# Antibody substitutions against an ABM domain-containing protein

The target was an ABM domain-containing protein: MSLTVMITYTGKEDHAKQFMEEMIEQGIVNKIRAQEGNERYEYYLPVEDQHSILLIDRWKNQSALDIHHQSDMMKQIAILRKKYQLSMKVETFATD

The starting antibody Fv, numbered sequentially along each chain, was: VH: QVQLQQSGPRLVRPSQTLSLTCAISGDSVTNREMLWSWIRQSPSRGLEWLGRTRYTTEWKNDYAVSVKSRITVNPDTSRNQFTLQLNSVTPEDTALYYCARPLPYDLALWTVFEYWGQGTLVTVSS VL: QSALTQPASVSGSPGQSITISCTGTSSDVGDDNFVSWYQQHPDKAPKVLLYEDDERASGVSSRFSGSKSGNTASLTISGLQAEDQADYHCSSLAKGGTVVFGGGTKLTVL

The two are predicted to dock like this:
């Protein structure tokens, strides 16, 4: 049963977009996509909210997501989120 | 309003199993955003995180190394509760036991316990 | 036995500032890891004060602030008040996603 995590990052000015750009430029996105069980890791720009970005992050099963959550990459992501002073809204869905 | 209500015996004999229950109101034990945890406190050791259970598509448990061989945390979805079982107790397991729920989903926040039960002082003696 | 080291006690006078330290390994405190801080009054459960090293929890006074340098996190209480007399605990995420606490610090307001 796959897990889809939707995270909305919101910040002042264009900080959310800068966070996204740094995630891509540092190769973190590519490393996540290469992890076993990652099915999707893509950013989207909300049309009506210029201060937010949406991440869609999908994993094959709970075990794959748990391994990702315990990785050093998660610590790197958390530090970038704090660097840009972003808030998060997280929603998790399970699908067959 | 989330509330955690604990119950269970306050006296346990050495070598027996300590068993405590945490009833949840204002949230569901199957909430995919949550980690349902047990923490204890003693004068000699301070606060010690013991373990947690969580649900997404299946139940997953994580335990502190110091108690991993003796601990089980069990959900009870029909009663919206979760339990702590600690086997083969000794007087060193005498402590004030808390259940707790952290802030939701972000690894950095798994150490941020927003809601706590009222605590249960458990004495292990003969 | 605590993975995180705190002083056993600190004291201060009303109106003063005090700082409580929390030291651990680079994997537990330093580098890319965050520290949380709790206040605990007698006979009550701990209450989160700070998370992510320096973010205040909802309803927490701006008199409480946090910082981190190297492998040491610090909680600073400015404008010390009688009700700040309590135990203070630090916490971080350890290897494998487990949680560790410091040994605790008793703050006395003289």
């Amino acid at each position: 049963m796959s897990l889809t995590v939707m995270i909305t990052y919101t910040g002042k000015e264009d900080h959310a977009k800068q966070f996204m750009e740094e995630m891509i430029e540092q190769g973190i996105v590519n490393k996540i996509r290469a992890q076993e069980g990652n099915e999707r890791y893509e950013y989207y720009l909300p049309v009506e909210d210029q201060h937010s970005i949406l991440l869609i992050d999908r994993w094959k099963n709970q075990s794959a997501l748990d391994i990702h959550h315990q990785s050093d990459m998660m610590k790197q992501i958390a530090i970038l989120r704090k660097k840009y002073q972003l808030s998060m809204k997280v929603e998790t869905f399970a699908t067959d | 309003q989330v509330q955690l209500q604990q119950s269970g015996p306050r006296l346990v004999r050495p070598s027996q199993t300590l068993s405590l229950t945490c009833a949840i109101s204002g949230d569901s034990v199957t909430n995919r955003e949550m980690l349902w945890s047990w923490i204890r406190q003693s004068p000699s050791r301070g606060l010690e995180w013991l373990g947690r259970t969580r649900y997404t598509t299946e139940w997953k448990n994580d335990y502190a190394v110091s108690v991993k061989s003796r601990i089980t945390v069990n959900p009870d979805t029909s009663r919206n509760q979760f339990t702590l079982q600690l086997n083969s107790v000794t007087p060193e397991d005498t402590a004030l036991y808390y259940c707790a729920r952290p802030l939701p989903y972000d690894l950095a926040l798994w150490t941020v316990f927003e809601y706590w039960g009222q605590g249960t002082l458990v004495t292990v003696s003969s | 036995q605590s993975a995180l080291t705190q002083p056993a006690s600190v004291s201060g006078s009303p109106g003063q500032s005090i700082t409580i330290s929390c030291t651990g390994t680079s994997s537990d405190v330093g580098d890319d890891n965050f520290v949380s801080w709790y206040q605990q009054h007698p006979d009550k459960a701990p209450k989160v004060l700070l998370y992510e090293d320096d973010e205040r929890a909802s309803g927490v006074s701006s008199r409480f602030s946090g910082s981190k340098s190297g492998n040491t996190a610090s909680l600073t209480i400015s404008g010390l008040q009688a009700e700040d007399q309590a135990d203070y605990h630090c916490s971080s995420l350890a290897k494998g996603g487990t949680v560790v606490f410091g040994g605790g610090t008793k703050l006395t307001v003289l």

All structures and effects on binding here are a computer model's predictions, presumably reasonable but not measured.

## Design 1: heavy-chain P104G

Heavy-chain Pro104, in CDR-H3, had no steady contact with the target. When it was replaced by glycine, the antibody was predicted to bind far better.

Gly104 made no steady contact either, so contacts did not explain the gain. Proline restricts the backbone while glycine frees it, which may have helped the neighbouring loop residues settle against the target. P104G was carried forward, and this design became the reference, the best so far and the basis for further substitutions.

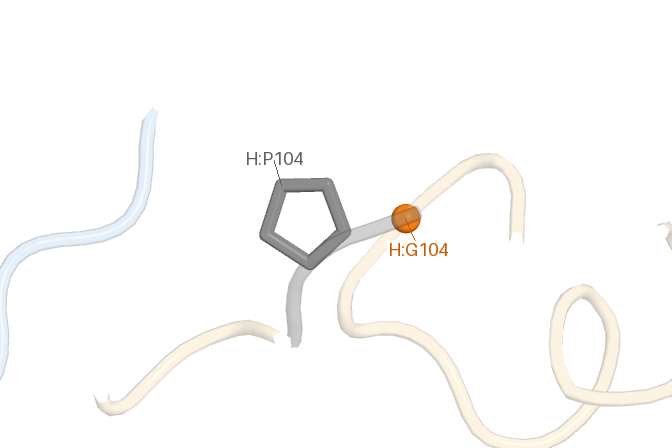
Heavy-chain P104G, with the old side chain in gray and the new in orange; target residues, blue in close-ups, are too distant to appear here. Only one of the repeated predictions is pictured each time, with dashes for its possible hydrogen bonds; a bond that most other predictions lack is treated as absent in the text.

## Design 2: light-chain D54G

Light-chain Asp54, in CDR-L2, formed a salt bridge with target Lys82. Relative to the reference, D54G was predicted to bind far worse, and it was dropped.

The antibody could no longer be placed reliably on the target. Glycine has no side chain to pair with lysine, so the lost charge was a plausible cause.

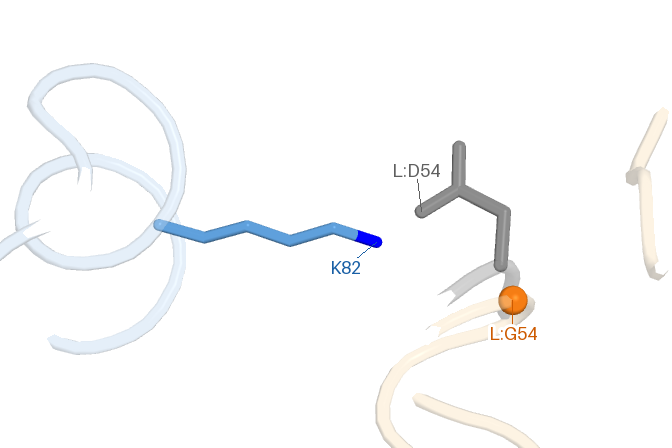
Light-chain D54G, shown with target Lys82.

## Design 3: light-chain N33Y

Light-chain Asn33, in CDR-L1, only grazed target Lys75. Versus the reference, N33Y bound worse in the prediction, and asparagine stayed.

Tyr33 also just brushed Lys75. The larger ring found no extra packing, but the contacts gave no clear reason for the decline.

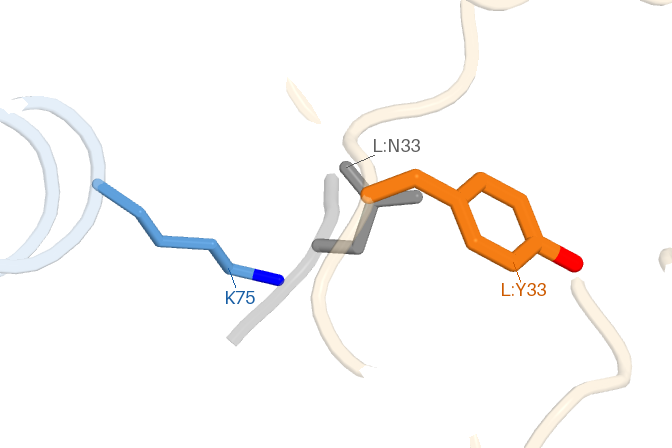
Light-chain N33Y beside target Lys75.

## Design 4: heavy-chain E33W

Heavy-chain Glu33, in CDR-H1, lay against target Val90 and Glu91 and hydrogen-bonded to both the backbone and side chain of target Thr92. With E33W, the antibody was expected to bind far less tightly, and the substitution was set aside.

No dependable arrangement of the complex emerged. Tryptophan cannot accept hydrogen bonds as a carboxylate does, and its bulk may also have been hard to fit beside this target strand.

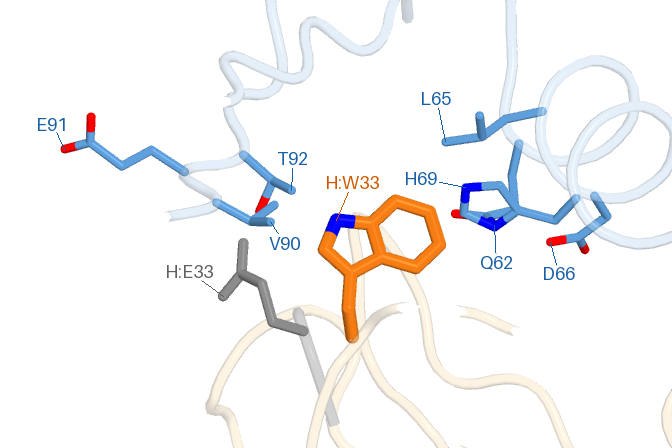
Heavy-chain E33W among target Gln62, Leu65, Asp66, His69, Val90, Glu91 and Thr92.

## Design 5: light-chain D54Y

This substitution returned to light-chain Asp54 and its salt bridge with target Lys82. When tyrosine took its place, the antibody was predicted to bind far worse, so aspartate remained.

The binding geometry was again uncertain. A tiny replacement and a large one had now fared alike, which pointed to the missing negative charge more than to size.

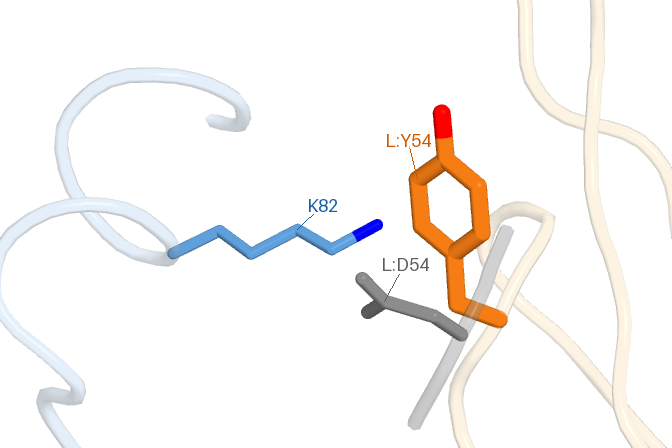
Light-chain D54Y, shown with target Lys82.

## Design 6: light-chain E52Y

Light-chain Glu52, in CDR-L2, formed a salt bridge with target Arg81 and rested against target Lys82. Relative to the reference, E52Y had far weaker predicted binding and was not kept.

Tyr52 hydrogen-bonded to Arg81, still lay against Lys82 and made a backbone hydrogen bond to it. However, its own salt bridge was gone, as was the one between light-chain Glu55 and Lys82. Neutral hydrogen bonds were apparently a poor exchange for charge pairing on this basic stretch of helix.

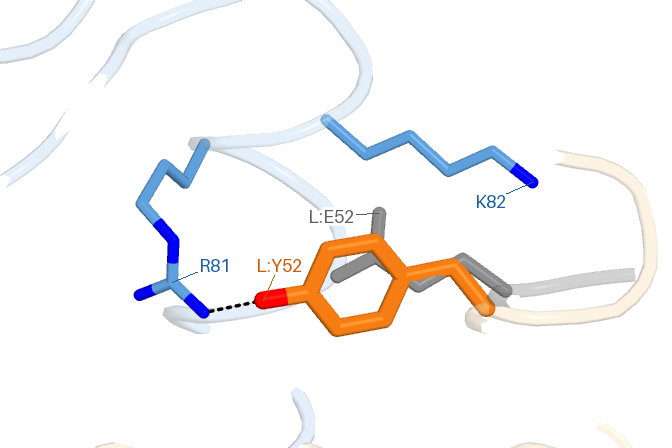
Light-chain E52Y with target Arg81 and Lys82.

## Design 7: heavy-chain E58N

Heavy-chain Glu58, in CDR-H2, made a backbone hydrogen bond to target Gln62. Versus the reference, E58N was computed to bind far worse, and glutamate was retained.

The modelled complex was too uncertain to show new contacts. Asparagine could in principle have made the same backbone bond, so the old contact did not explain the loss.

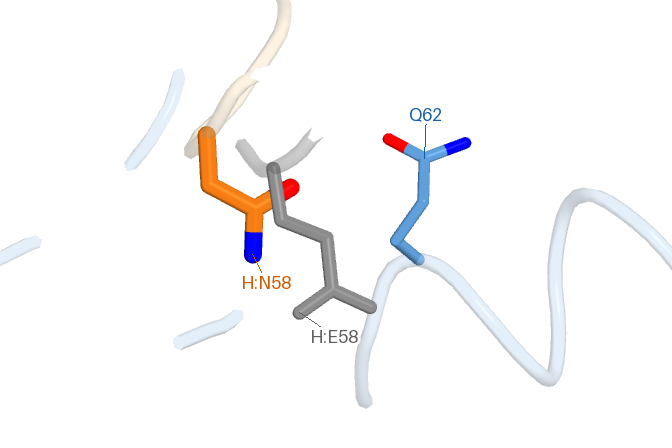
Heavy-chain E58N near target Gln62.

## Design 8: heavy-chain W110Y

Heavy-chain Trp110, in CDR-H3, made only glancing contact with target His69 and Gln70. With W110Y, the antibody was expected to bind about as tightly, and the reference stood.

Tyr110 skimmed His69, while heavy-chain Tyr105 lost its packing against His69 and gained some against target Met88. Either aromatic side chain seemed acceptable at this lightly engaged position.

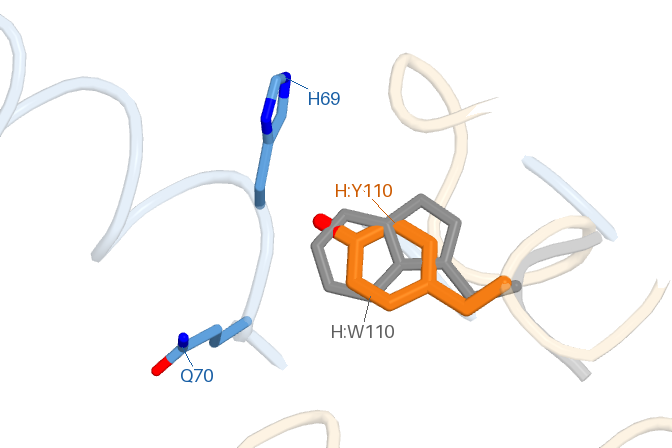
Heavy-chain W110Y with target His69 and Gln70.

## Design 9: heavy-chain E58H

Heavy-chain Glu58, with its backbone hydrogen bond to target Gln62, was next changed to histidine. Once this substitution was made, the antibody was predicted to bind worse, and E58H was discarded.

His58 kept the backbone bond and added a further hydrogen bond and packing with Gln62, so a richer set of contacts did not mean a better design. Both asparagine and histidine removed a negative charge, which may have mattered even though Glu58 showed no salt bridge to the target.

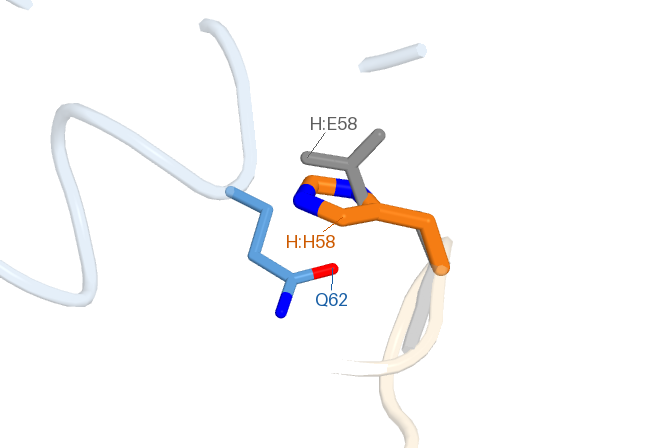
Heavy-chain E58H beside target Gln62.

## Design 10: heavy-chain T56L

Heavy-chain Thr56, in CDR-H2, sat against target Leu3 and Gln62. Relative to the reference, T56L was predicted to bind far better.

Leu56 kept those contacts and also reached target Leu65, while heavy-chain Arg54 gained a hydrogen bond to target His69. The longer, nonpolar side chain probably fitted the hydrophobic surface where Leu3, on a strand, lay near Leu65, on a helix. T56L joined P104G in the new reference.

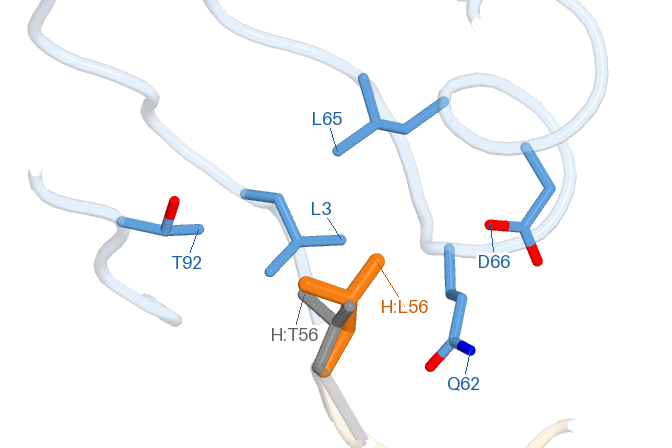
Heavy-chain T56L among target Leu3, Gln62, Leu65, Asp66 and Thr92.

## Design 11: heavy-chain L109D

Heavy-chain Leu109, in CDR-H3, lightly touched target Arg81 and Met88. Versus the reference, L109D bound worse in the model and was left behind.

Asp109 held no steady contact, even with the positively charged Arg81. Heavy-chain Trp110 also lost the packing it now had against target His69, and light-chain Glu55 lost a hydrogen bond to target Gln85. Leucine may have helped support the surrounding loops.

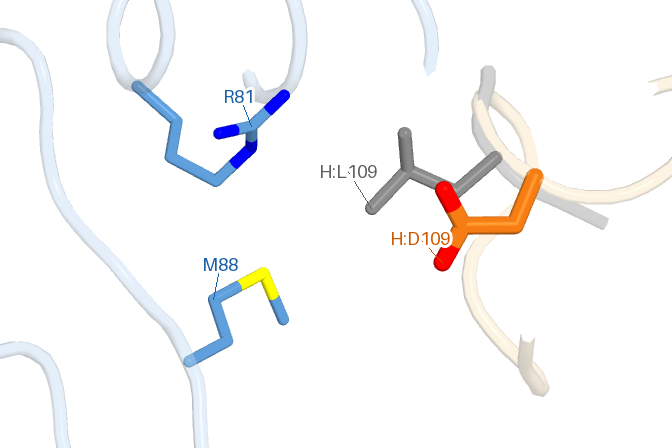
Heavy-chain L109D with target Arg81 and Met88.

## Design 12: heavy-chain L56F

Heavy-chain Leu56 nestled against target Leu3, Gln62 and Leu65. With L56F, the antibody was expected to bind less tightly, so leucine stayed.

Phe56 kept those neighbours, reached target Val5 and Thr92, and made a backbone hydrogen bond to Gln62. Heavy-chain Lys60 and Tyr105 gained contacts with target Ser63 and Val5, respectively. Against this, heavy-chain Glu33 lost its hydrogen bonds to Thr92, and heavy-chain Arg54 lost its bond to target His69. The ring may have overfilled a space that suited leucine, disturbing the polar contacts around it.

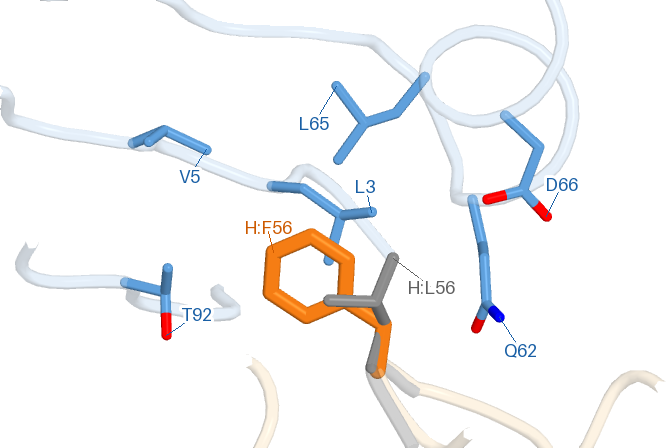
Heavy-chain L56F among target Leu3, Val5, Gln62, Leu65, Asp66 and Thr92.

## Design 13: heavy-chain R32A

Heavy-chain Arg32, in CDR-H1, leaned on target Thr92. When it was shortened to alanine, the antibody was predicted to bind worse, and arginine was kept.

Ala32 still touched Thr92, but neighbouring heavy-chain Glu33 lost its hydrogen bonds to that residue. Arginine may therefore have helped position Glu33. As with L56F, a poorer prediction accompanied the loss of these bonds.

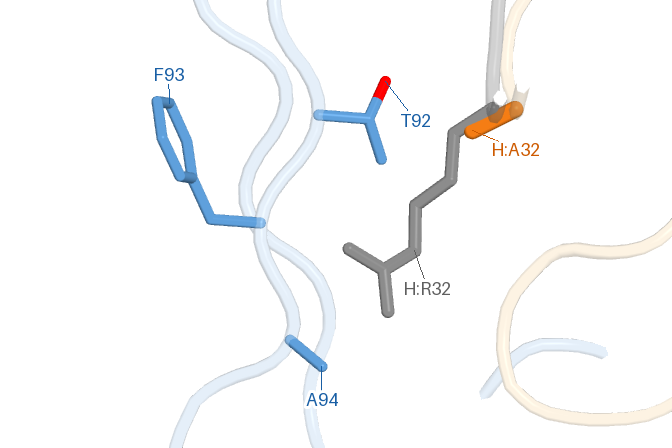
Heavy-chain R32A with target Thr92, Phe93 and Ala94.

## Design 14: heavy-chain D106E

Heavy-chain Asp106, in CDR-H3, formed a salt bridge with target Arg81 and lay against target Met88. Relative to the reference, D106E was predicted to bind about the same, and it was not adopted.

Glu106 preserved both contacts and reached target Ala78. Nearby, heavy-chain Tyr105 switched to a backbone hydrogen bond with target His69, and it and heavy-chain Trp110 gained packing. Heavy-chain Leu107 lost its contact with target Met74, and light-chain Glu55 its bond to target Gln85. With the charge conserved, these shifts seemed to cancel out.

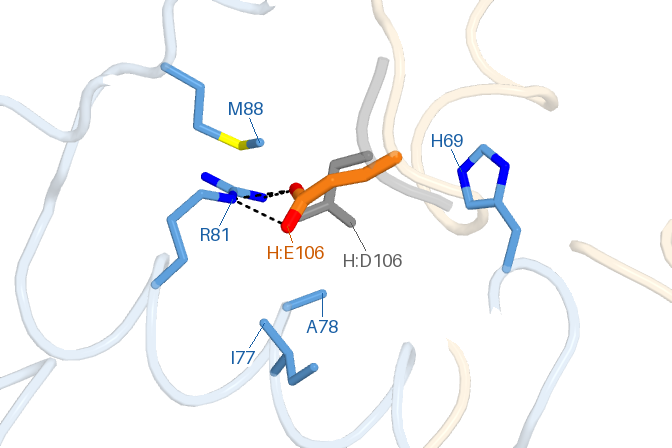
Heavy-chain D106E among target His69, Ile77, Ala78, Arg81 and Met88.

## Design 15: heavy-chain R54Y

Heavy-chain Arg54, in CDR-H2, made a salt bridge with target Asp66 and a hydrogen bond to target His69. Versus the reference, R54Y was modelled as binding far worse and was rejected.

Tyr54 merely grazed target Gln70, and the antibody shifted on the target. Heavy-chain Arg32 left target Thr92 to pair with Asp66, while heavy-chain Glu33 lost its hold on target Val90 and the Thr92 backbone. The original salt bridge probably helped keep the heavy-chain loops aligned.

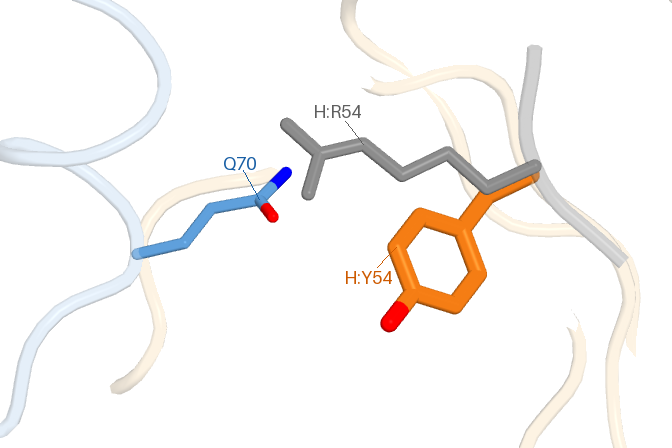
Heavy-chain R54Y with target Gln70, the old antibody superimposed on the new pose.

## Design 16: light-chain F34E

Light-chain Phe34, in CDR-L1, covered target Ala78, Ile79 and Lys82. With F34E, the antibody was expected to bind far less tightly, and phenylalanine remained.

No trustworthy placement was found. Although acidic residues suited Lys82 elsewhere, this position also faced nonpolar side chains. Glutamate probably gave up hydrophobic packing and brought a charge that was costly to bury.

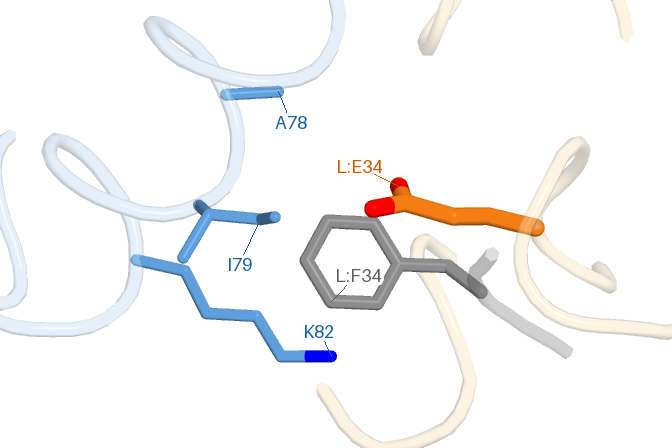
Light-chain F34E with target Ala78, Ile79 and Lys82.

## Design 17: light-chain N33D

In the current reference, light-chain Asn33 had no steady target contact. When it became aspartate, the antibody was predicted to bind about equally well, and the reference was unchanged.

Asp33 formed a salt bridge with target Lys75. At the edge of an interface, such a pair may only repay the cost of displacing water. This position seemed to tolerate a similarly sized residue better than the bulky tyrosine tried earlier.

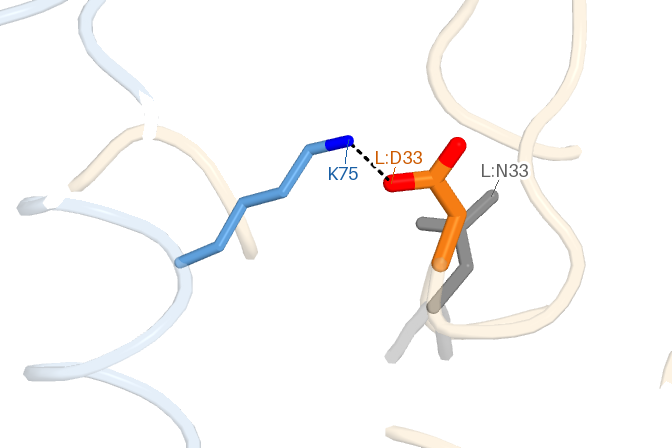
Light-chain N33D beside target Lys75.

## The final design and what the target favored

The best design overall was design 10, carrying heavy-chain P104G+T56L: VH: QVQLQQSGPRLVRPSQTLSLTCAISGDSVTNREMLWSWIRQSPSRGLEWLGRTRYLTEWKNDYAVSVKSRITVNPDTSRNQFTLQLNSVTPEDTALYYCARPLGYDLALWTVFEYWGQGTLVTVSS VL: QSALTQPASVSGSPGQSITISCTGTSSDVGDDNFVSWYQQHPDKAPKVLLYEDDERASGVSSRFSGSKSGNTASLTISGLQAEDQADYHCSSLAKGGTVVFGGGTKLTVL

It was predicted to bind far better than the starting antibody, and its interface was modelled with confidence.

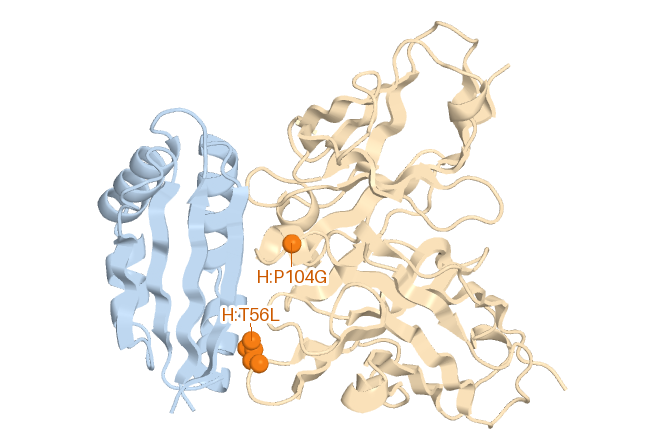
The whole final complex, with the target pale blue, the antibody pale orange and the side chains changed by heavy-chain P104G+T56L as orange spheres.

The predictions favored acidic side chains facing target Arg81 and Lys82: light-chain Glu52, Asp54 and Glu55, and either aspartate or glutamate at heavy-chain position 106. Beside them, the nonpolar patch at target Ala78 and Ile79 suited the ring of light-chain Phe34. They also favored heavy-chain Arg54 paired with target Asp66, and heavy-chain Glu33 bonded to target Thr92, apparently with support from heavy-chain Arg32. Heavy-chain Tyr105 and Leu107 supplied packing around target His69, Val90 and Met74, but were never varied.

The predicted gains came from glycine at heavy-chain position 104, perhaps through backbone freedom, and a medium-sized hydrophobic residue at heavy-chain position 56, where leucine outperformed both threonine and phenylalanine. The predictions argued against removing established charge pairs, replacing heavy-chain Glu58 with asparagine or histidine, putting a large ring at position 33 of either antibody chain, or introducing acids at light-chain Phe34 or heavy-chain Leu109. They favored added packing when it left the existing salt bridges and hydrogen bonds intact.